Scientist: The target is a bacterial plasmid stabilization system protein: MSVATLSPRARNDLLAAIRWITKDNPAAARALREAVAATAGRIGVHPEIGMIRPDLADPPYRFVALTGFPYVIVYNSQRVPPRILRILHGAQDIPEVLREP

The starting binder is a nanobody, numbered sequentially rather than by an antibody scheme: EVQLVESGGGLVQAGGFLRLSCELRGSTFSNYIVAWFRQAPGKEREFVAGMFGGYSYAEFVKGRFTISRDNAKSTVYLQMSSLKPEDTAIYFCARIPIGRNPKDPTKYDYWGRGTQVTVSS

Predicted structure:
């Protein structure tokens, strides 16, 4: 079983999320990286754990909340291994964010 | 059946404190933002504060209002301090799926009936 891979854009998203979340708490950076790694592992074993949200994006994109953090992982479940495309704050308009270059 | 059950509204003097509660029934906190809105007479509903993933955020009342939750009771709280007459409004609890703008009231799928908060001079 493969672990889900991060796209270059998702890696940049992770760096931005780390910067934002650790302004007051540097220890949160390790916890966020570990949560992303754990979630990537779960997606690799069970590509279907994320929600289908047609209101956010068309299939095959799926959405899984990152436990303990205000972020959502957007991934392509039909790639082998699955591919994490974005790591986005869940309190924003994701369809609008996904249209940005 | 998803239901949001609000309590804790009332009359309070300026400078006072009040805690609103919103019990979520038939819903979990996972994959949803729970938020408080308020609506003064003749005004549109406005976002007050929201909570997702254990993190809180507030709009224009930063420093005076604190949102929190109790997972065991499936309840979200709005602790209001240093209350002013301009805080007088009906306060609504609401739920929105993640990935939409929480400040847009048209995107919320469930609303409580509201609880009146009145702050006297």
């Amino acid at each position: 079983m493969s672990v889900a891979t991060l796209s270059p854009r998702a890696r940049n998203d992770l760096l931005a999320a780390i910067r934002w979340i650790t302004k007051d708490n540097p220890a949160a950076a390790r916890a966020l990286r570990e949560a992303v790694a754990a979630t990537a592992g779960r997606i690799g074993v069970h590509p279907e754990i994320g929600m289908i949200r047609p209101d956010l994006a068309d299939p095959p994109y799926r959405f899984v909340a990152l436990t303990g953090f205000p972020y959502v992982i957007v991934y392509n479940s039909q790639r082998v291994p699955p591919r994490i495309l974005r790591i986005l704050h869940g309190a924003q308009d994701i369809p609008e964010v996904l249209r940005e270059p | 059946e998803v239901q949001l059950v609000e309590s804790g509204g009332g009359l309070v003097q300026a400078g006072g404190f009040l805690r609103l509660s919103c019990e979520l029934r038939g819903s979990t906190f996972s994959n949803y933002i729970v938020a408080w809105f308020r609506q003064a007479p003749g005004k549109e509903r406005e976002f007050v504060a929201g909570m997702f993933g254990g993190y809180s955020y507030a709009e224009f009342v930063k420093g005076r209002f604190t949102i929190s939750r109790d997972n065991a009771k499936s309840t979200v709280y709005l602790q209001m301090s240093s209350l002013k007459p301009e805080d007088t409004a009906i306060y609504f609890c609401a739920r929105i799926p993640i990935g939409r703008n929480p400040k847009d009231p048209t995107k919320y799928d469930y609303w409580g009936r509201g609880t009146q908060v009145t702050v006297s001079s």

Where does it sit?

Colleague: Its three CDR loops meet the target's Met51 to Leu56 loop, the strand and loop residues from Phe63 to Val72, and the stretch from His89 to Pro95. All structures here, and all effects of edits, come from prediction rather than measurement. Each mutant is compared with the template, the best design so far.

Scientist: Does Ile98 to Leu, in the binder's CDR3, do anything to binding?

Colleague: Yes, it is predicted to weaken it greatly. Ile98 touches the target's Val72 and makes a backbone hydrogen bond to Arg53. With Leu, no reliable complex emerges. Both are hydrophobic, so shape may matter.

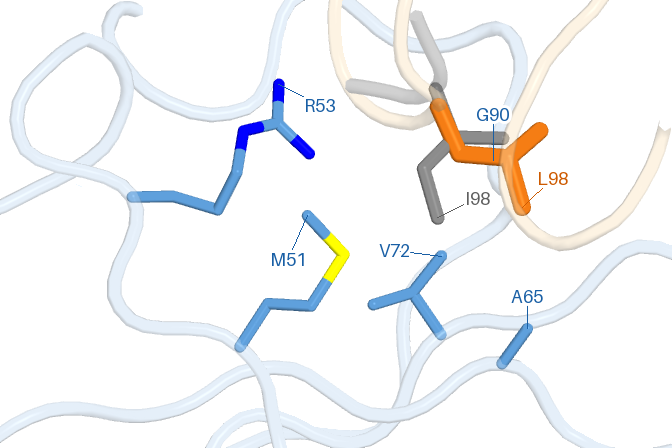
Ile98 to Leu near the target's Met51, Arg53 and Val72, with the old side chain gray, the new one orange and target residues blue. Each close-up shows one of several predicted models, with close polar atoms joined by dashes; a bond that most other predictions lack is treated as absent in the text.

Scientist: How would you tag Ile33 to Leu, in CDR1: better, worse or tie?

Colleague: Far worse, as predicted. Ile33 rests against the target's Ala91, while the mutant has no dependable placement. That close fit may need isoleucine's branch next to the backbone.

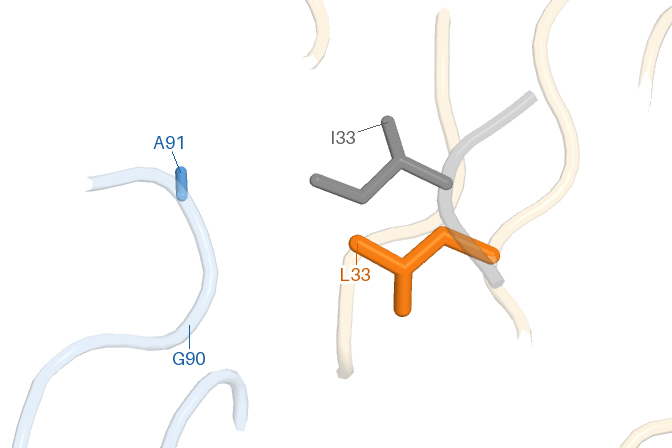
Ile33 to Leu beside the target's Gly90 and Ala91.

Scientist: Do Phe52 to Tyr, Ile98 to Val and Gly99 to Thr together compromise binding?

Colleague: Yes, severely in the prediction. In the template, CDR2's Phe52 lies against the target's Pro70 and Gly90, Ile98 meets Val72, and Gly99 forms backbone hydrogen bonds with Gly90 and Ile94. The mutant's position is uncertain, and no single edit can be blamed.

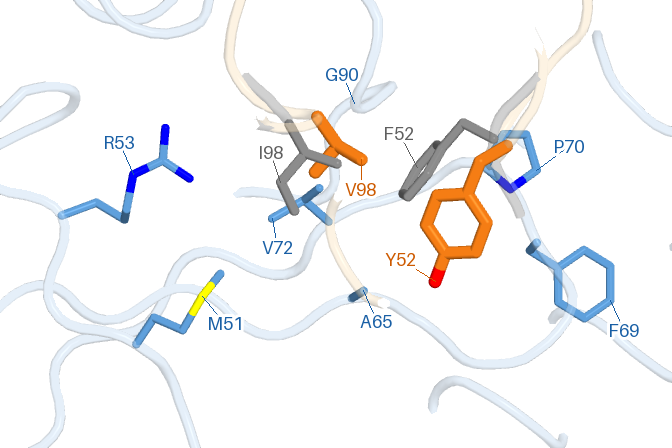
Ile98 to Val and Phe52 to Tyr, overlaid on the template's pose near the target's Pro70, Val72 and Gly90.

Scientist: Does Pro102 to Val, in CDR3, have any effect?

Colleague: Yes, it strengthens predicted binding. Val keeps proline's contact with the target's Ala91 and adds a hydrogen bond between their backbones. Proline lacks an amide hydrogen, so supplying one may explain the gain. Val102 joins the template.

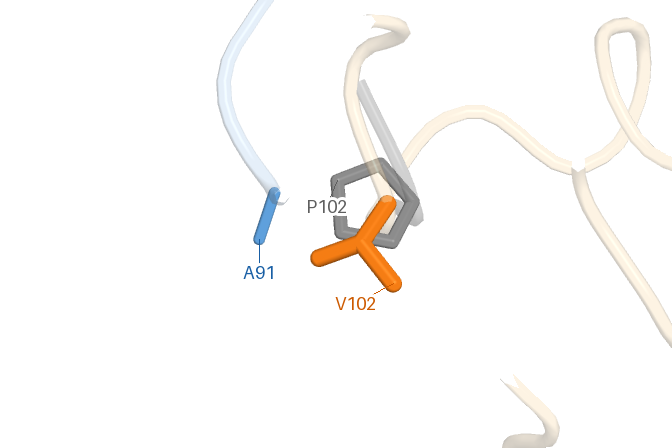
Pro102 to Val beside the target's Ala91.

Scientist: With Val102 in place, is Ile33 to Leu better, worse or a tie?

Colleague: Again the prediction is far worse. Isoleucine's contact with the target's Ala91 gives way to an uncertain complex, so the preference holds in both backgrounds.

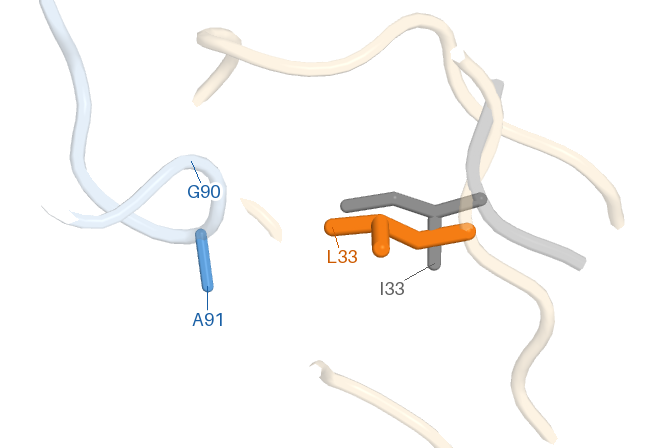
Ile33 to Leu near the target's Gly90 and Ala91.

Scientist: Does Gly99 to Phe set binding back?

Colleague: Yes, a large loss is predicted. Gly99 bonds to the backbone of the target's Gly90 and Ile94, and the Phe mutant finds no convincing pose. Such a close approach probably leaves little room for a side chain.

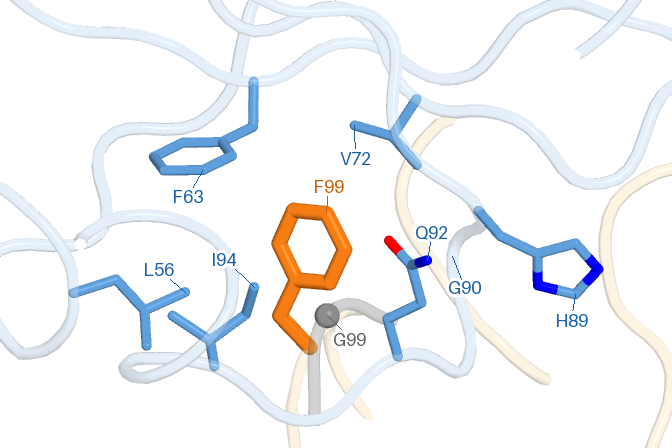
Gly99 to Phe among the target's Leu56, Gly90, Gln92 and Ile94.

Scientist: Does Tyr55 to Val, in CDR2, change anything?

Colleague: Yes, it weakens modelled binding. The tyrosine covers the target's Ile21, Phe69 and Pro70, whereas valine makes no lasting contact, presumably being too short. The binder's Phe52 picks up Ala65, but that apparently doesn't compensate.

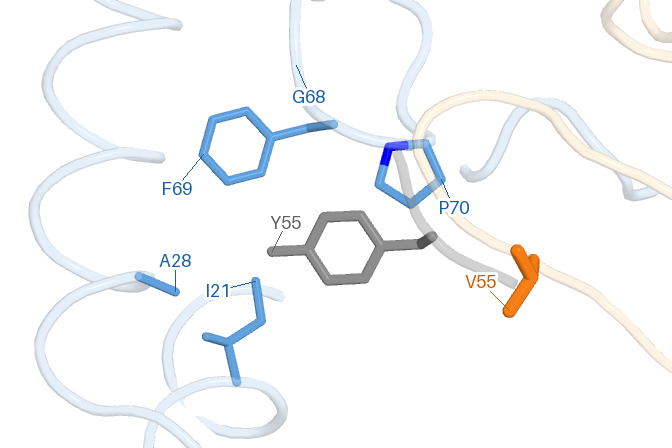
Tyr55 to Val near the target's Ile21, Phe69 and Pro70.

Scientist: What tag does Tyr57 to Leu get, also in CDR2?

Colleague: Better, by prediction, so Leu57 is carried forward. Tyrosine sits against the target's Ala91, while leucine only grazes His89 and Ala91. The contacts don't explain the gain.

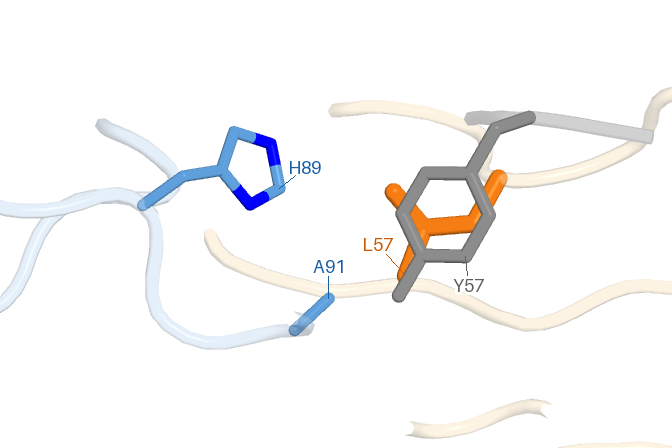
Tyr57 to Leu beside the target's His89 and Ala91.

Scientist: Does Val102 to Tyr compromise binding?

Colleague: Yes, predicted binding falls sharply. Tyrosine still touches the target's Ala91 but loses the backbone hydrogen bond. The binder's Arg100 also loses its backbone bond to Gln92, and Ile98 a contact it now has with Met51. The bulky ring may push CDR3 out of position.

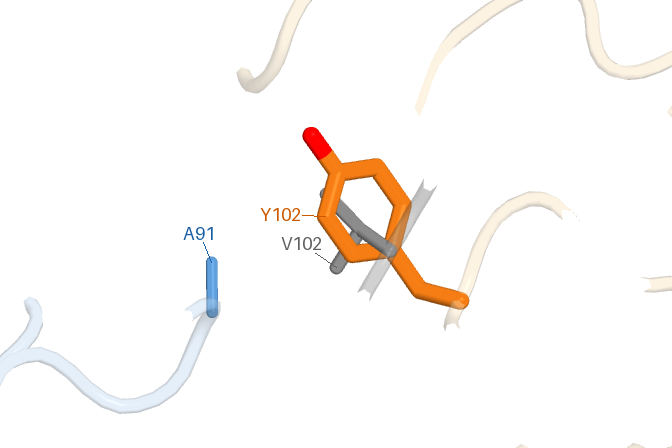
Val102 to Tyr next to the target's Ala91.

Scientist: Does Asn31 to Met, in CDR1, do anything?

Colleague: Not really, it's predicted to be neutral. Methionine keeps the contact with the target's Met51 and adds Ala65. The binder's Phe52 gains Val72, but Ile98 loses Met51, so the changes may cancel. The template keeps Asn31.

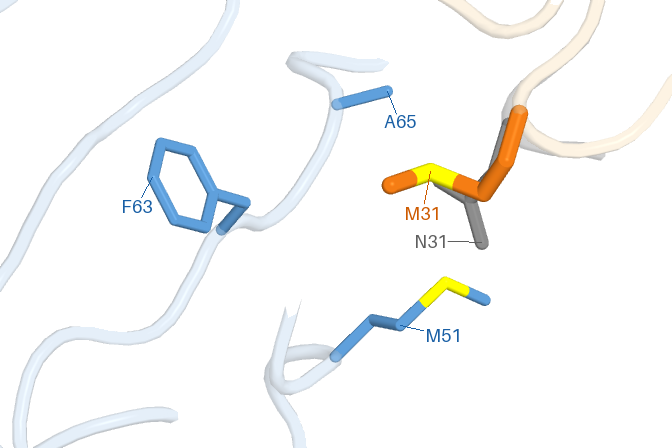
Asn31 to Met near the target's Met51, Phe63 and Ala65.

Scientist: Better, worse or tie for Arg100 to Val, in CDR3?

Colleague: Much worse in the prediction. In this template, arginine forms salt bridges with the target's Asp55 and Asp93. Valine keeps only the backbone bond to Gln92, and the binder's Ile98 loses Met51. Leaving those acidic groups without a polar partner is the likely cost.

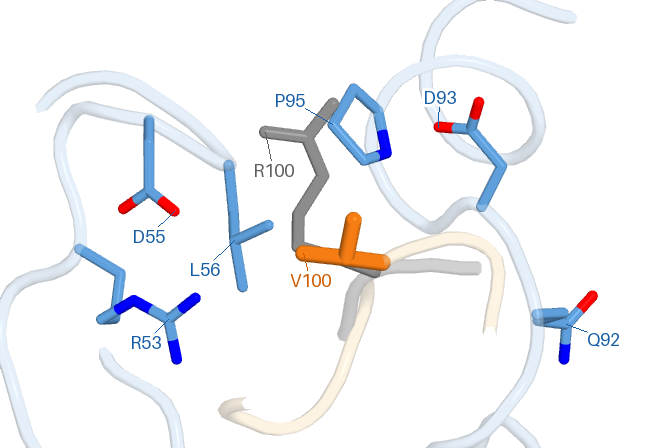
Arg100 to Val near the target's Asp55, Gln92 and Asp93.

Scientist: Does Gly54 to Lys, in CDR2, hurt binding?

Colleague: No, it is predicted to roughly match the template. Neither residue keeps in touch with the target, so lysine's charge probably has little to act on. Gly54 stays.

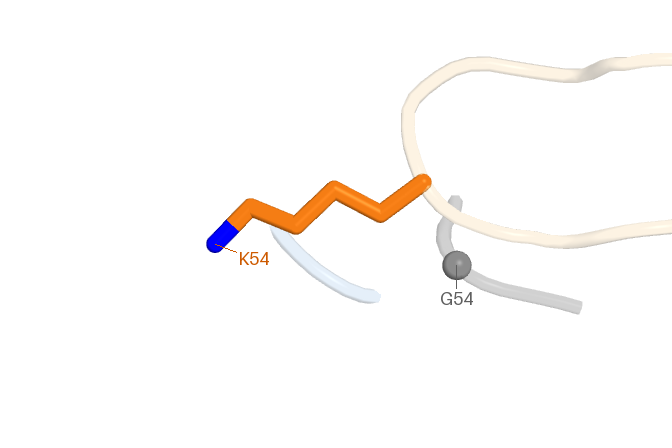
Gly54 to Lys, with no target residue close enough to draw.

Scientist: Do Asn31 to Ile, Ile98 to Phe and Arg100 to Tyr together affect binding?

Colleague: Yes, they are predicted to strengthen it, and all three enter the template. Ile31 still meets the target's Met51. Phe98 keeps the Arg53 backbone bond and isoleucine's current contacts with Met51, Ala65 and Val72, while also reaching Leu56, Phe63 and Gly90. Tyr100 trades the salt bridges for a hydrogen bond to Asp55 and retains the Gln92 backbone bond. The binder's Phe52 gains Val72.

Scientist: Which edit deserves the credit?

Colleague: None is isolated. A flat ring filling that hydrophobic pocket is a plausible contributor, and tyrosine, unlike valine, still offers Asp55 a partner.

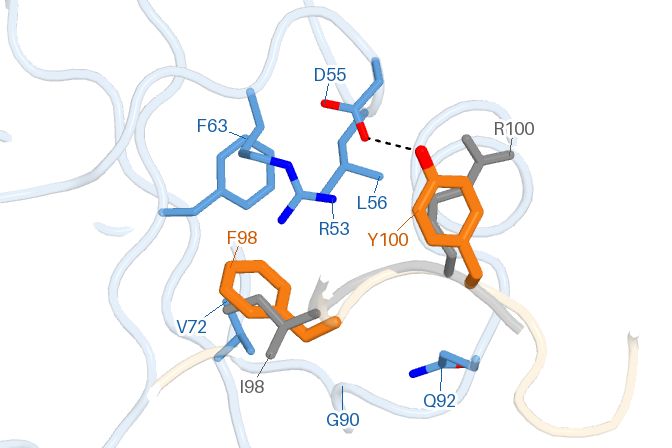
Ile98 to Phe and Arg100 to Tyr among the target's Asp55, Leu56, Phe63, Val72 and Gln92.

Scientist: How would you tag Ser30 to Gln, in CDR1?

Colleague: A predicted tie. Serine has no regular target contact and glutamine merely brushes Ala65, suggesting a peripheral position. Ser30 remains.

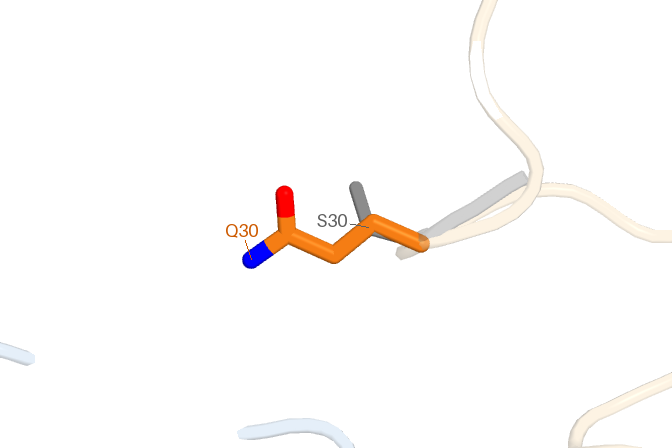
Ser30 to Gln, with no target residue near enough to show.

Scientist: Does Phe98 to Gln compromise binding?

Colleague: Yes, heavily, according to the prediction. Glutamine keeps the target's Arg53, Val72 and Gly90 but loses Met51, Leu56, Phe63 and Ala65. The binder's Tyr100 gains Leu56, while Phe52 loses Val72. A flexible polar amide seems a poor substitute for the ring in this greasy pocket.

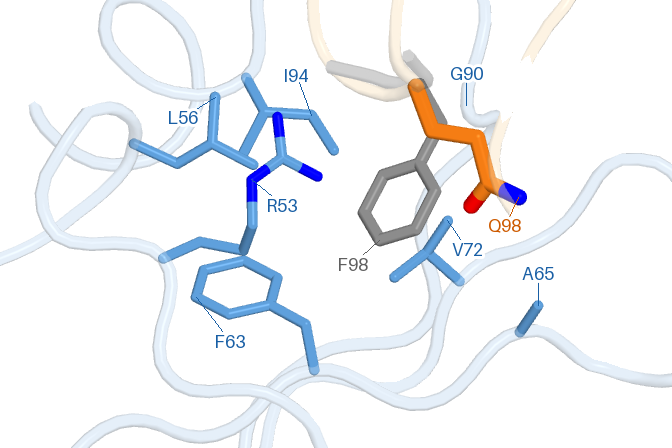
Phe98 to Gln among the target's Leu56, Phe63, Ala65 and Val72.

Scientist: Between Phe98 and Tyr100, does Gly99 to Phe make a difference?

Colleague: Yes, it greatly weakens predicted binding here too. Glycine's backbone bonds to the target's Gly90 and Ile94 give way to an unreliable pose, again consistent with a lack of room.

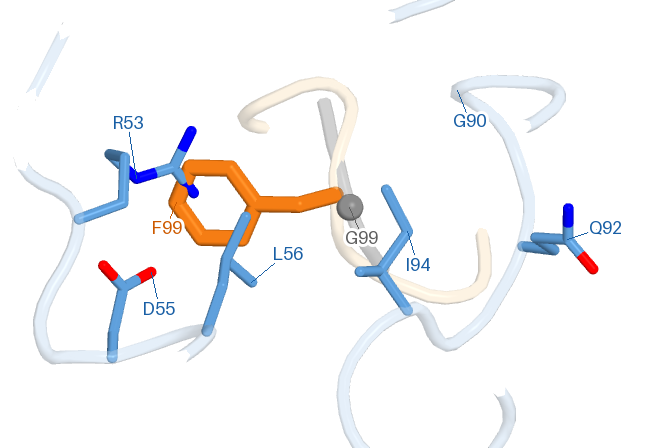
Gly99 to Phe, overlaid on the template's pose near the target's Gly90, Gln92 and Ile94.

Scientist: Which design is best overall?

Colleague: The one carrying Asn31 to Ile, Tyr57 to Leu, Ile98 to Phe, Arg100 to Tyr and Pro102 to Val. It is predicted to bind far better than the start, with a confidently modelled interface: EVQLVESGGGLVQAGGFLRLSCELRGSTFSIYIVAWFRQAPGKEREFVAGMFGGYSLAEFVKGRFTISRDNAKSTVYLQMSSLKPEDTAIYFCARIPFGYNVKDPTKYDYWGRGTQVTVSS

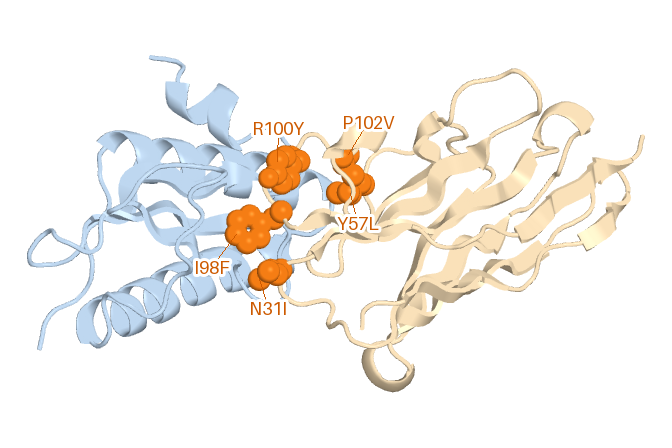
The final complex, with the target pale blue, the binder pale orange and side chains that differ from the start as orange spheres.

Scientist: So what does this target want from a binder?

Colleague: The predictions favor a CDR3 whose backbone bonds to the target's Gly90 to Ile94 stretch, with glycine at binder position 99 and a compact valine at 102. They favor Phe98 in the pocket around the target's Met51, Leu56, Phe63 and Val72, and a long side chain at 100 that can bond to Asp55, although Phe98 and Tyr100 arrived together with Ile31.

Around that core, they favor Ile33 and Leu57 by the target's Ala91, and the ring of Tyr55 over Phe69 and Pro70. The binder's Phe52 also meets Pro70 but was never changed alone. Positions 30, 31 and 54 look more tolerant. The predictions argue against leucine at 33, leucine or glutamine at 98, valine at 55 or 100, and bulky rings at 99 or 102.